# Design review: a minibinder against a Prevotellaceae pyrophosphokinase

Target, 2-amino-4-hydroxy-6-hydroxymethyldihydropteridine pyrophosphokinase from Prevotellaceae, or possibly one domain of it: MIQKEHHIIISLASNINHEANLEAARTQLTQLLSEVHFTSAIYTEPVGNGQWSMVNGQWPKYLNQLCKGTTALGMNLLNEVLKEIEKRLGRTHNEDGIVTVDLDLLEYDGERFHHRDWERNYVKDLINEL

Starting design, a 64-residue minibinder: SPSPRAKEYMRQLQAVDVKVMKHEAAWKAKGGKDTGDPDYLMPVKHKGRIREITIKLFDHMMSQ

Predicted complex (target, then binder):
């Protein structure tokens, strides 16, 4: 049976070693997804400071990017695979608020997730590049 | 785009996941309480297989 391809949007984020970590994530996503397109990457100030530990008395900046593409994977499997990419690229549970790579599924076949992220300016701006 | 080997691993993952979903749905339809039921036990075995294939997929992708 020919597998149906699903249309997806993923956000990429990093707050340490930003350029190298996002390049590594892009490399893995390019090998995982078909018809892949990445937006430009932009630096943002962190929001929601109660969710993160400060680093050296200040909140670390993020480098953010969006990706679209297609996959034959179902939603749950795709999320498991994204978590594995994060893990392989060095994401750990650190009290210091370090995010080596964060990969969030924002949209799967038109269904949206992470609704608060959709309200952020960088998502609104970068989505126009897809 | 995925390599031919990565596509094959993803096909294998999807095939096993379909079995998991069918068993889980059947188990829920029966009330979802009997942990001796094959529809409960087979997904546990299949999830182990999914983990094994996921590792192979990433070992391949990271070697590229």

The site combines helices and loops. Target Leu32, Leu73, Leu77, Val81, Ile85 and Leu89 supply its nonpolar surface, while its polar side chains include Gln28, Gln31, Glu84, Lys87 and Arg88. The binder meets it with two helices and both chain ends.

All structures here are computed, and each effect on binding is a judgment drawn from a model's assessment of the interface, with nothing measured. Each variant is made from, and compared with, the baseline: the best design so far.

## 1. Ile55Lys

Ile55Lys, in binder helix 2, is predicted to be neutral, so the starting design remains the baseline. Both side chains only graze target Arg88, probably too lightly for the added positive charge to matter.

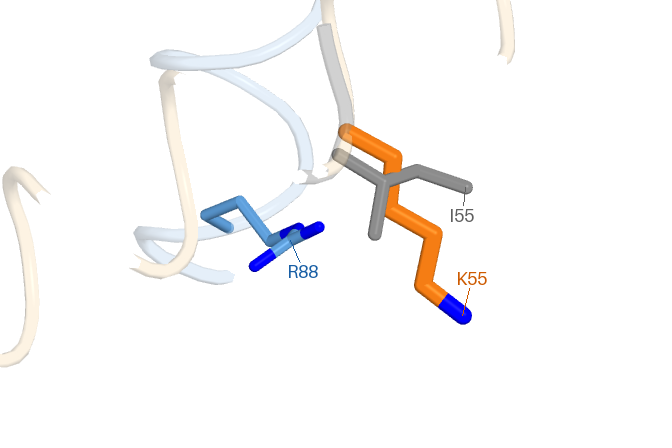
Ile55Lys beside target Arg88, with the old side chain in gray, the new one in orange and the target in blue. Only one of the repeated predictions is pictured each time, with dashes for its possible hydrogen bonds; the text goes by what most predictions agree on, which may be fewer bonds.

## 2. Gln14Asn

Gln14Asn, in helix 1, is expected to help and becomes the baseline. Asparagine keeps glutamine's hydrogen bonds to the backbone of target Ala72 and Gly74 but gives up its packing against target Leu73. Binder Leu13 now meets that leucine, and binder Met10 reaches target Leu32. The shorter amide may draw the helix closer to the target loop.

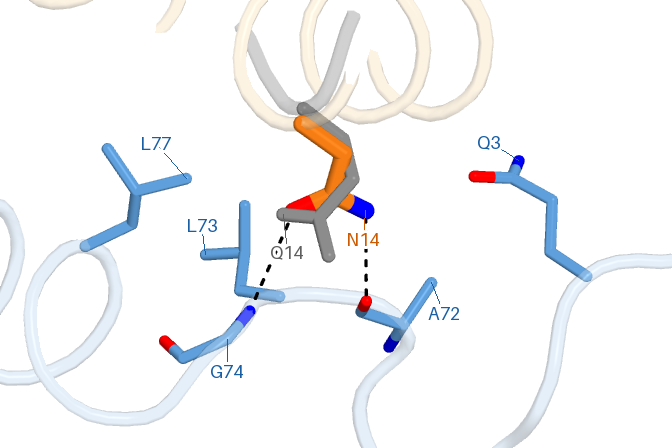
Gln14Asn with target Ala72, Leu73 and Gly74.

## 3. Met10Tyr and Leu13Lys

Together, Met10Tyr and Leu13Lys are predicted to be strongly deleterious, and neither is kept. In the baseline, Met10 rests on target Leu32 and Leu73, and Leu13 on target Leu73 and Leu77. The variant cannot be placed reliably, so its contacts are unknown. Burying a hydroxyl or a charge among leucines is plausibly costly, but either substitution could be responsible.

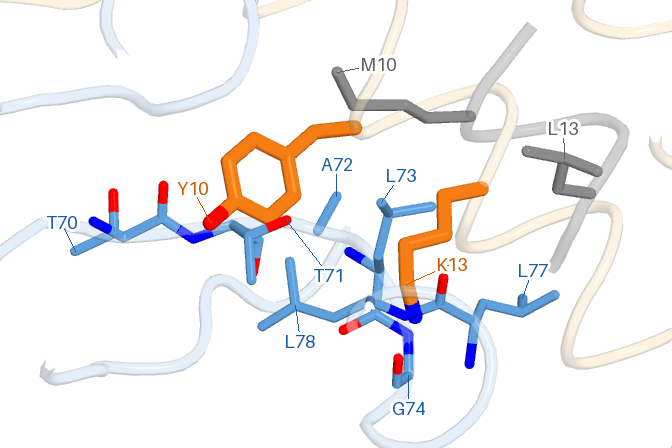
Met10Tyr and Leu13Lys laid onto the baseline pose, near target Leu73 and Leu77.

## 4. Ile50Lys, Leu57Ser and Asp59Thr

The helix 2 combination of Ile50Lys, Leu57Ser and Asp59Thr is expected to hurt badly and is dropped. Baseline Ile50 lies against target Leu77, Leu57 brushes target Val81, and Asp59 forms a salt bridge with target Arg88. No dependable pose emerges for the variant. Losing two nonpolar side chains could weaken the interface or the binder's own fold, though the three effects cannot be separated.

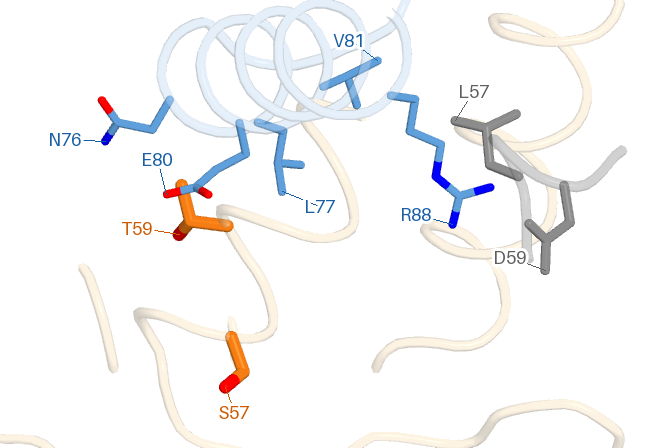
Asp59Thr and Leu57Ser laid onto the baseline pose, with target Leu77, Val81 and Arg88.

## 5. Arg51Lys

Arg51Lys is expected to make little difference, and the baseline stands. Arginine pairs with target Glu84 but also sits near the like charge of target Lys87, whereas lysine makes no lasting contact. Losing an attraction and a repulsion together may roughly cancel.

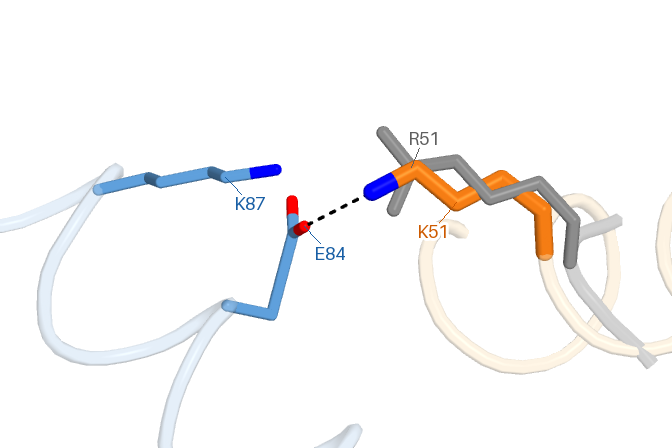
Arg51Lys with target Glu84 and Lys87.

## 6. Arg11Glu

The charge reversal Arg11Glu is predicted to be neutral and is not adopted. Arginine's contact with target Gln3 disappears, while binder Met61 gains a backbone hydrogen bond to target Gln31. This helix 1 position appears peripheral.

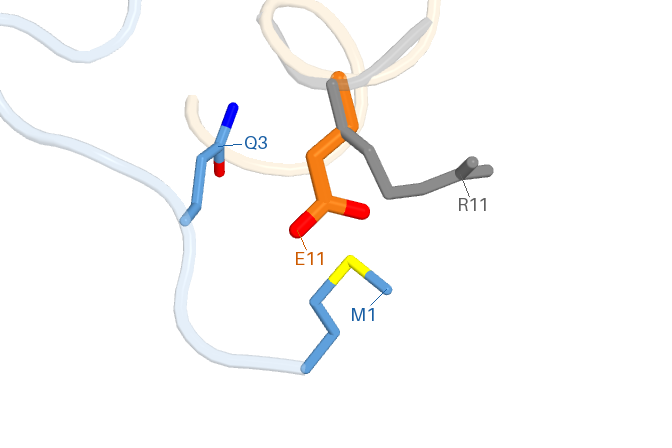
Arg11Glu with target Met1 and Gln3.

## 7. Asp59Ser

Asp59Ser leaves predicted binding about the same, so aspartate stays. The salt bridge to target Arg88 dwindles to a glancing contact, and binder Asn14 picks up a hydrogen bond to target Gln3. The bridge may be worth little, as is common where water competes for the charges, or the new bond may offset it.

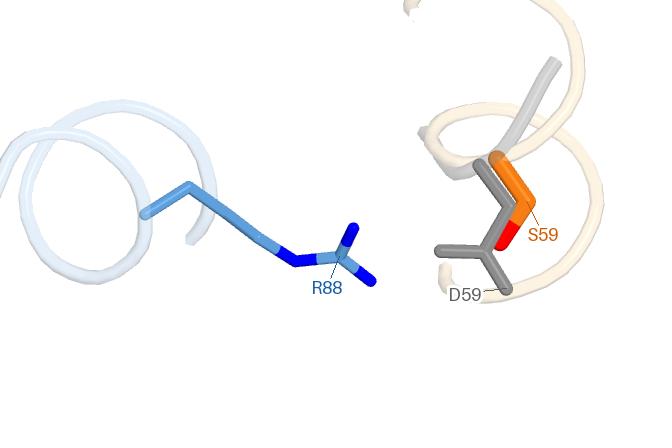
Asp59Ser with target Arg88.

## 8. Met10Phe and Leu13Met

Pairing Met10Phe with Leu13Met is predicted to be beneficial, and both enter the baseline. Phe10 covers target Leu32 and Leu73, as methionine does. Met13 keeps target Leu73 but, in this model, loses target Leu77, and binder Met61 gains a backbone hydrogen bond to target Gln31. A broad, wholly nonpolar ring may fit the leucines more snugly, although this variant does not isolate it.

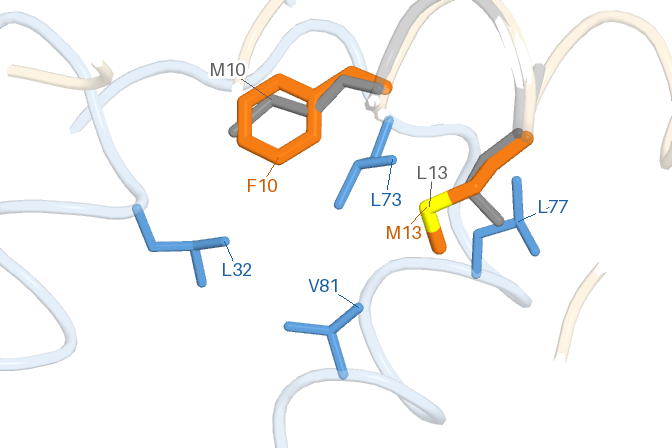
Met10Phe and Leu13Met with target Leu32, Leu73 and Leu77.

## 9. Phe10Ala

Phe10Ala is expected to hurt, so phenylalanine is retained. Alanine still touches target Leu73 but falls short of target Leu32, and the backbone bond from binder Met61 to target Gln31 is lost. This single substitution suggests that position 10 needs more nonpolar bulk than a methyl group offers.

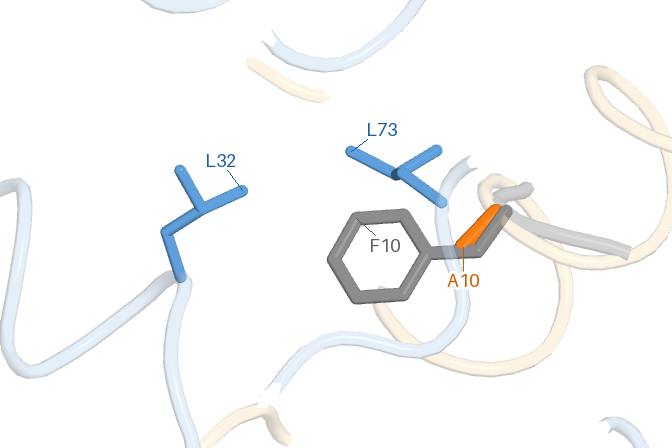
Phe10Ala with target Leu32 and Leu73.

## 10. Glu24Gln, Pro43Ile and Phe58Val

The variant carrying Glu24Gln, Pro43Ile and Phe58Val is expected to help, and all three are carried forward. Val58 keeps phenylalanine's contacts with target Glu84, Ile85 and Arg88 but cedes target Val81 to binder Thr54 and Leu57. Binder Ile55 gains a backbone hydrogen bond to target Arg88, while binder Met61 loses its bond to target Gln31.

The smaller side chain may let helix 2 settle more evenly. Positions 24 and 43 have no lasting target contact before or after, but replacing a proline could steady that helix, so the credit stays with the group.

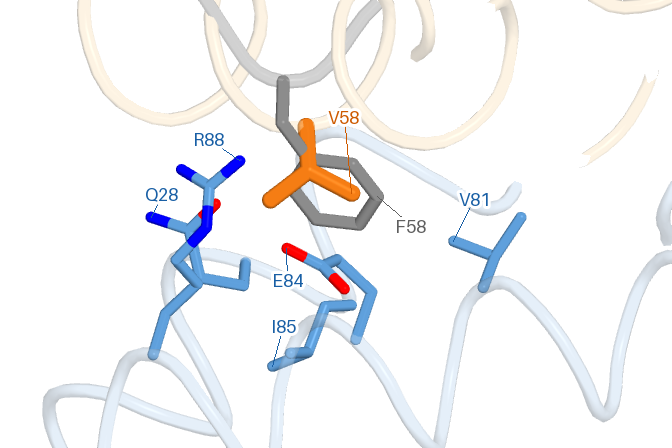
Phe58Val with target Val81, Glu84, Ile85 and Arg88.

## 11. Arg51His

The prediction for Arg51His is neutral, and arginine stays. In this baseline, Arg51 lies near target Lys87 without a salt bridge, and histidine merely skims target Glu84. Neither seems to contribute much.

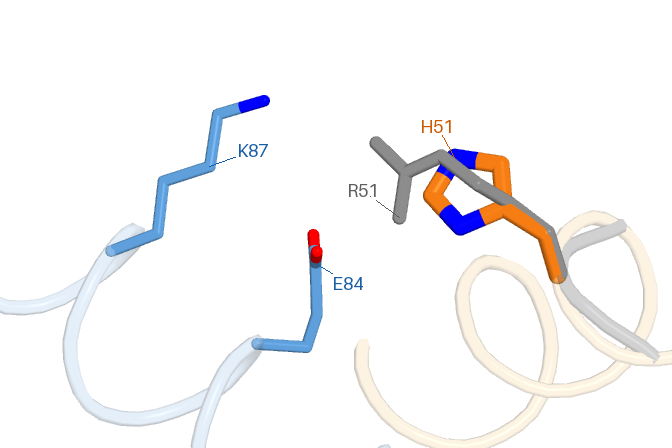
Arg51His with target Glu84 and Lys87.

## 12. Ser1Met and Met13Leu

Ser1Met with Met13Leu is expected neither to help nor to hurt, leaving the baseline unchanged. Binder residue 1 bonds to target Thr30 backbone to backbone, which either side chain allows. At position 13, both methionine and leucine here contact target Leu73 and Leu77, suggesting that these similarly sized nonpolar residues are interchangeable.

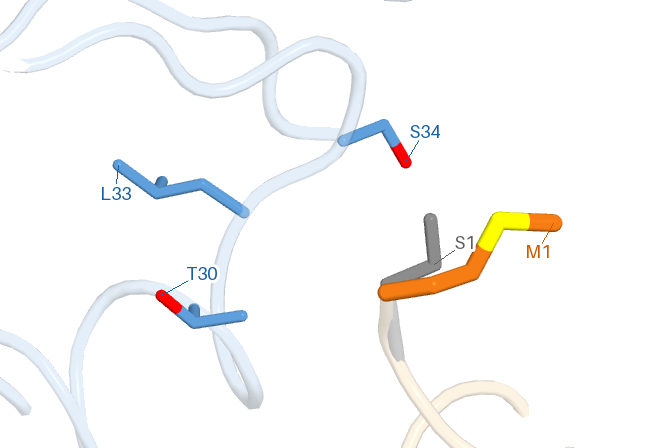
Ser1Met with target Thr30, Leu33 and Ser34.

## 13. Ser1Met, Arg11Ala and Asp59Arg

Combining Ser1Met, Arg11Ala and Asp59Arg is predicted to be neutral, and none is adopted. The backbone bond to target Thr30 persists, and position 11 still only grazes target Gln3. Arg59 replaces the salt bridge with a like charge near target Arg88, and binder Ile55 loses its backbone bond to that residue. Tolerance of this reversal suggests that charge pairing at position 59 matters little.

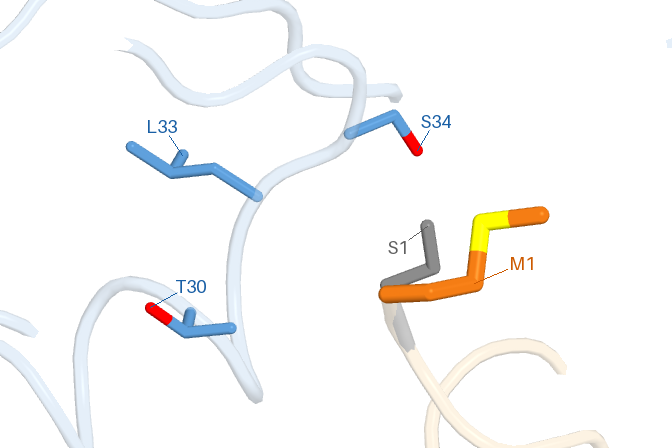
Ser1Met in this variant, beside target Thr30, Leu33 and Ser34.

## 14. Phe10Leu and Met61Ser

No clear change in binding is expected from Phe10Leu plus Met61Ser, and the baseline holds. Leu10 keeps target Leu73 but loses target Leu32. Ser61 trades methionine's packing against target Gln28, Gln31, Leu32 and Ile85 for hydrogen bonds to the two glutamines.

Elsewhere, binder Met13 reaches target Val81 and binder Asn14 reaches target Leu73. Binder Pro2 leaves target Leu33 and Ser34, and binder Ile55 loses its bond to target Arg88. These gains and losses may balance.

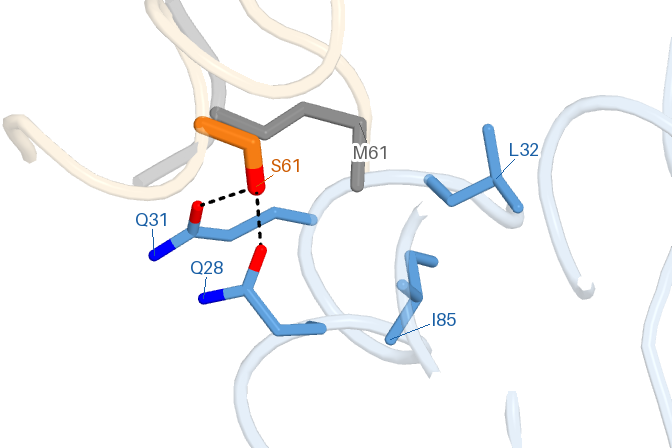
Met61Ser with target Gln28, Gln31, Leu32 and Ile85.

## 15. Pro2His, Met13Tyr and Met62Asp

Pro2His, Met13Tyr and Met62Asp are jointly predicted to be highly deleterious and are discarded. Proline nestles against target Leu32, Leu33 and Ser34, whereas histidine only brushes the first and last. Tyr13 leaves target Leu73, lying against target Asn76 and Leu77 and bonding to the latter's backbone. Asp62 swaps packing against target Gln28, Arg88 and Leu89 for a hydrogen bond to the glutamine and a salt bridge to the arginine.

Binder Thr54 gains target Glu80, but binder Ser1, Phe10 and Asn14 lose their links to target Thr30, Leu32 and Ala72, respectively. The new polar bonds apparently cannot repay this disruption, though no single substitution can be blamed.

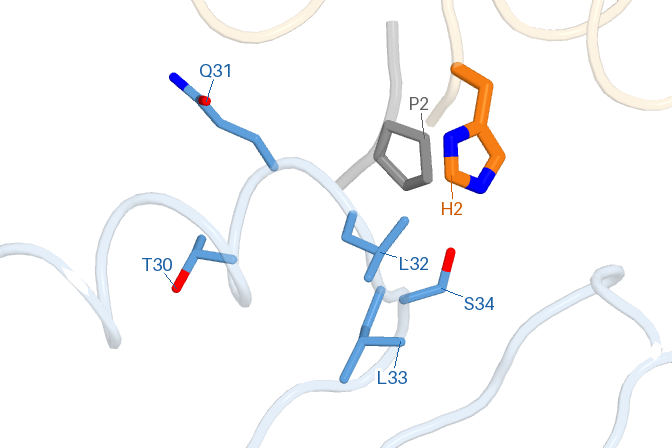
Pro2His with target Leu32, Leu33 and Ser34.

## 16. Leu57Ala and Met62His

Leu57Ala with Met62His is expected to hurt severely, so the baseline is kept. There, Leu57 covers target Val81, and Met62 lies across target Gln28, Arg88 and Leu89. The variant's placement is too uncertain to assign contacts. Lost nonpolar packing at either or both positions is a likely cause.

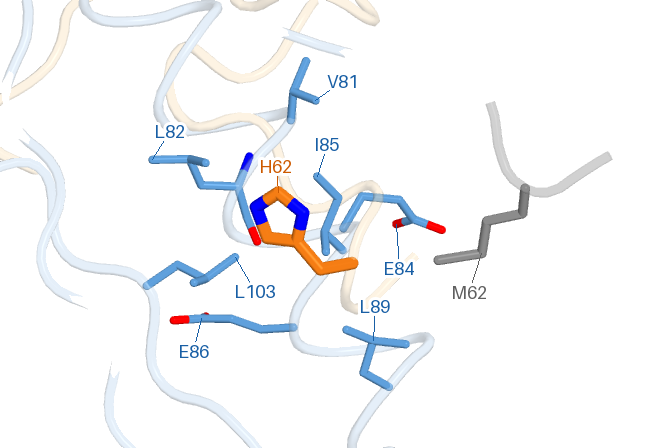
Met62His laid onto the baseline pose, near target Ile85 and Leu89.

## The final design and what the target wants

The best design is variant 10, predicted to bind far better than the start. It carries Met10Phe, Leu13Met, Gln14Asn, Glu24Gln, Pro43Ile and Phe58Val, and its interface is modelled with confidence.

Final sequence: SPSPRAKEYFRQMNAVDVKVMKHQAAWKAKGGKDTGDPDYLMIVKHKGRIREITIKLVDHMMSQ

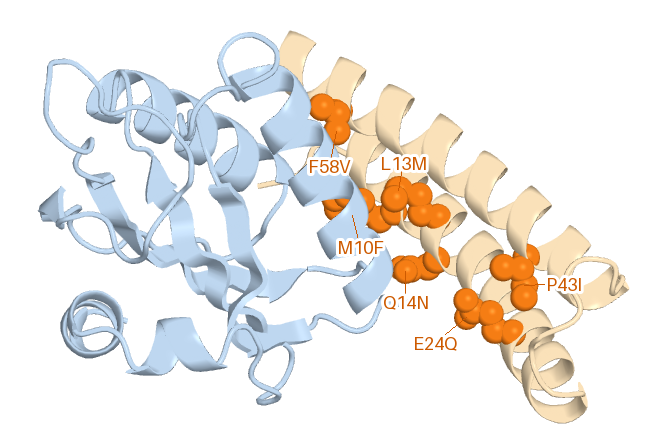
The final complex, with the target in pale blue, the binder in pale orange and side chains that differ from the start as orange spheres.

On binder helix 1, the predictions favor nonpolar cover for target Leu32, Leu73 and Leu77: a bulky residue such as phenylalanine at position 10, and methionine or leucine at 13. At 14, they prefer asparagine to glutamine for bonding to the target loop's backbone.

On helix 2, they favor Ile50, Leu57, Val58 and Met62 along the target helix from Leu77 to Leu89, with binder Pro2 holding the loop around target Leu33. This evidence comes from combined substitutions, and Val58 is tested only alongside Gln24 and Ile43. Binder positions 1, 11, 51, 55 and 59 tolerate the substitutions tried, and 61 accepts serine when paired with Leu10.

The predictions argue against alanine at position 10, and against combinations that put polar, charged or much smaller side chains at 2, 10, 13, 50, 57 and 62. Overall, they favor well-fitted nonpolar packing and bonds to the target backbone over salt bridges.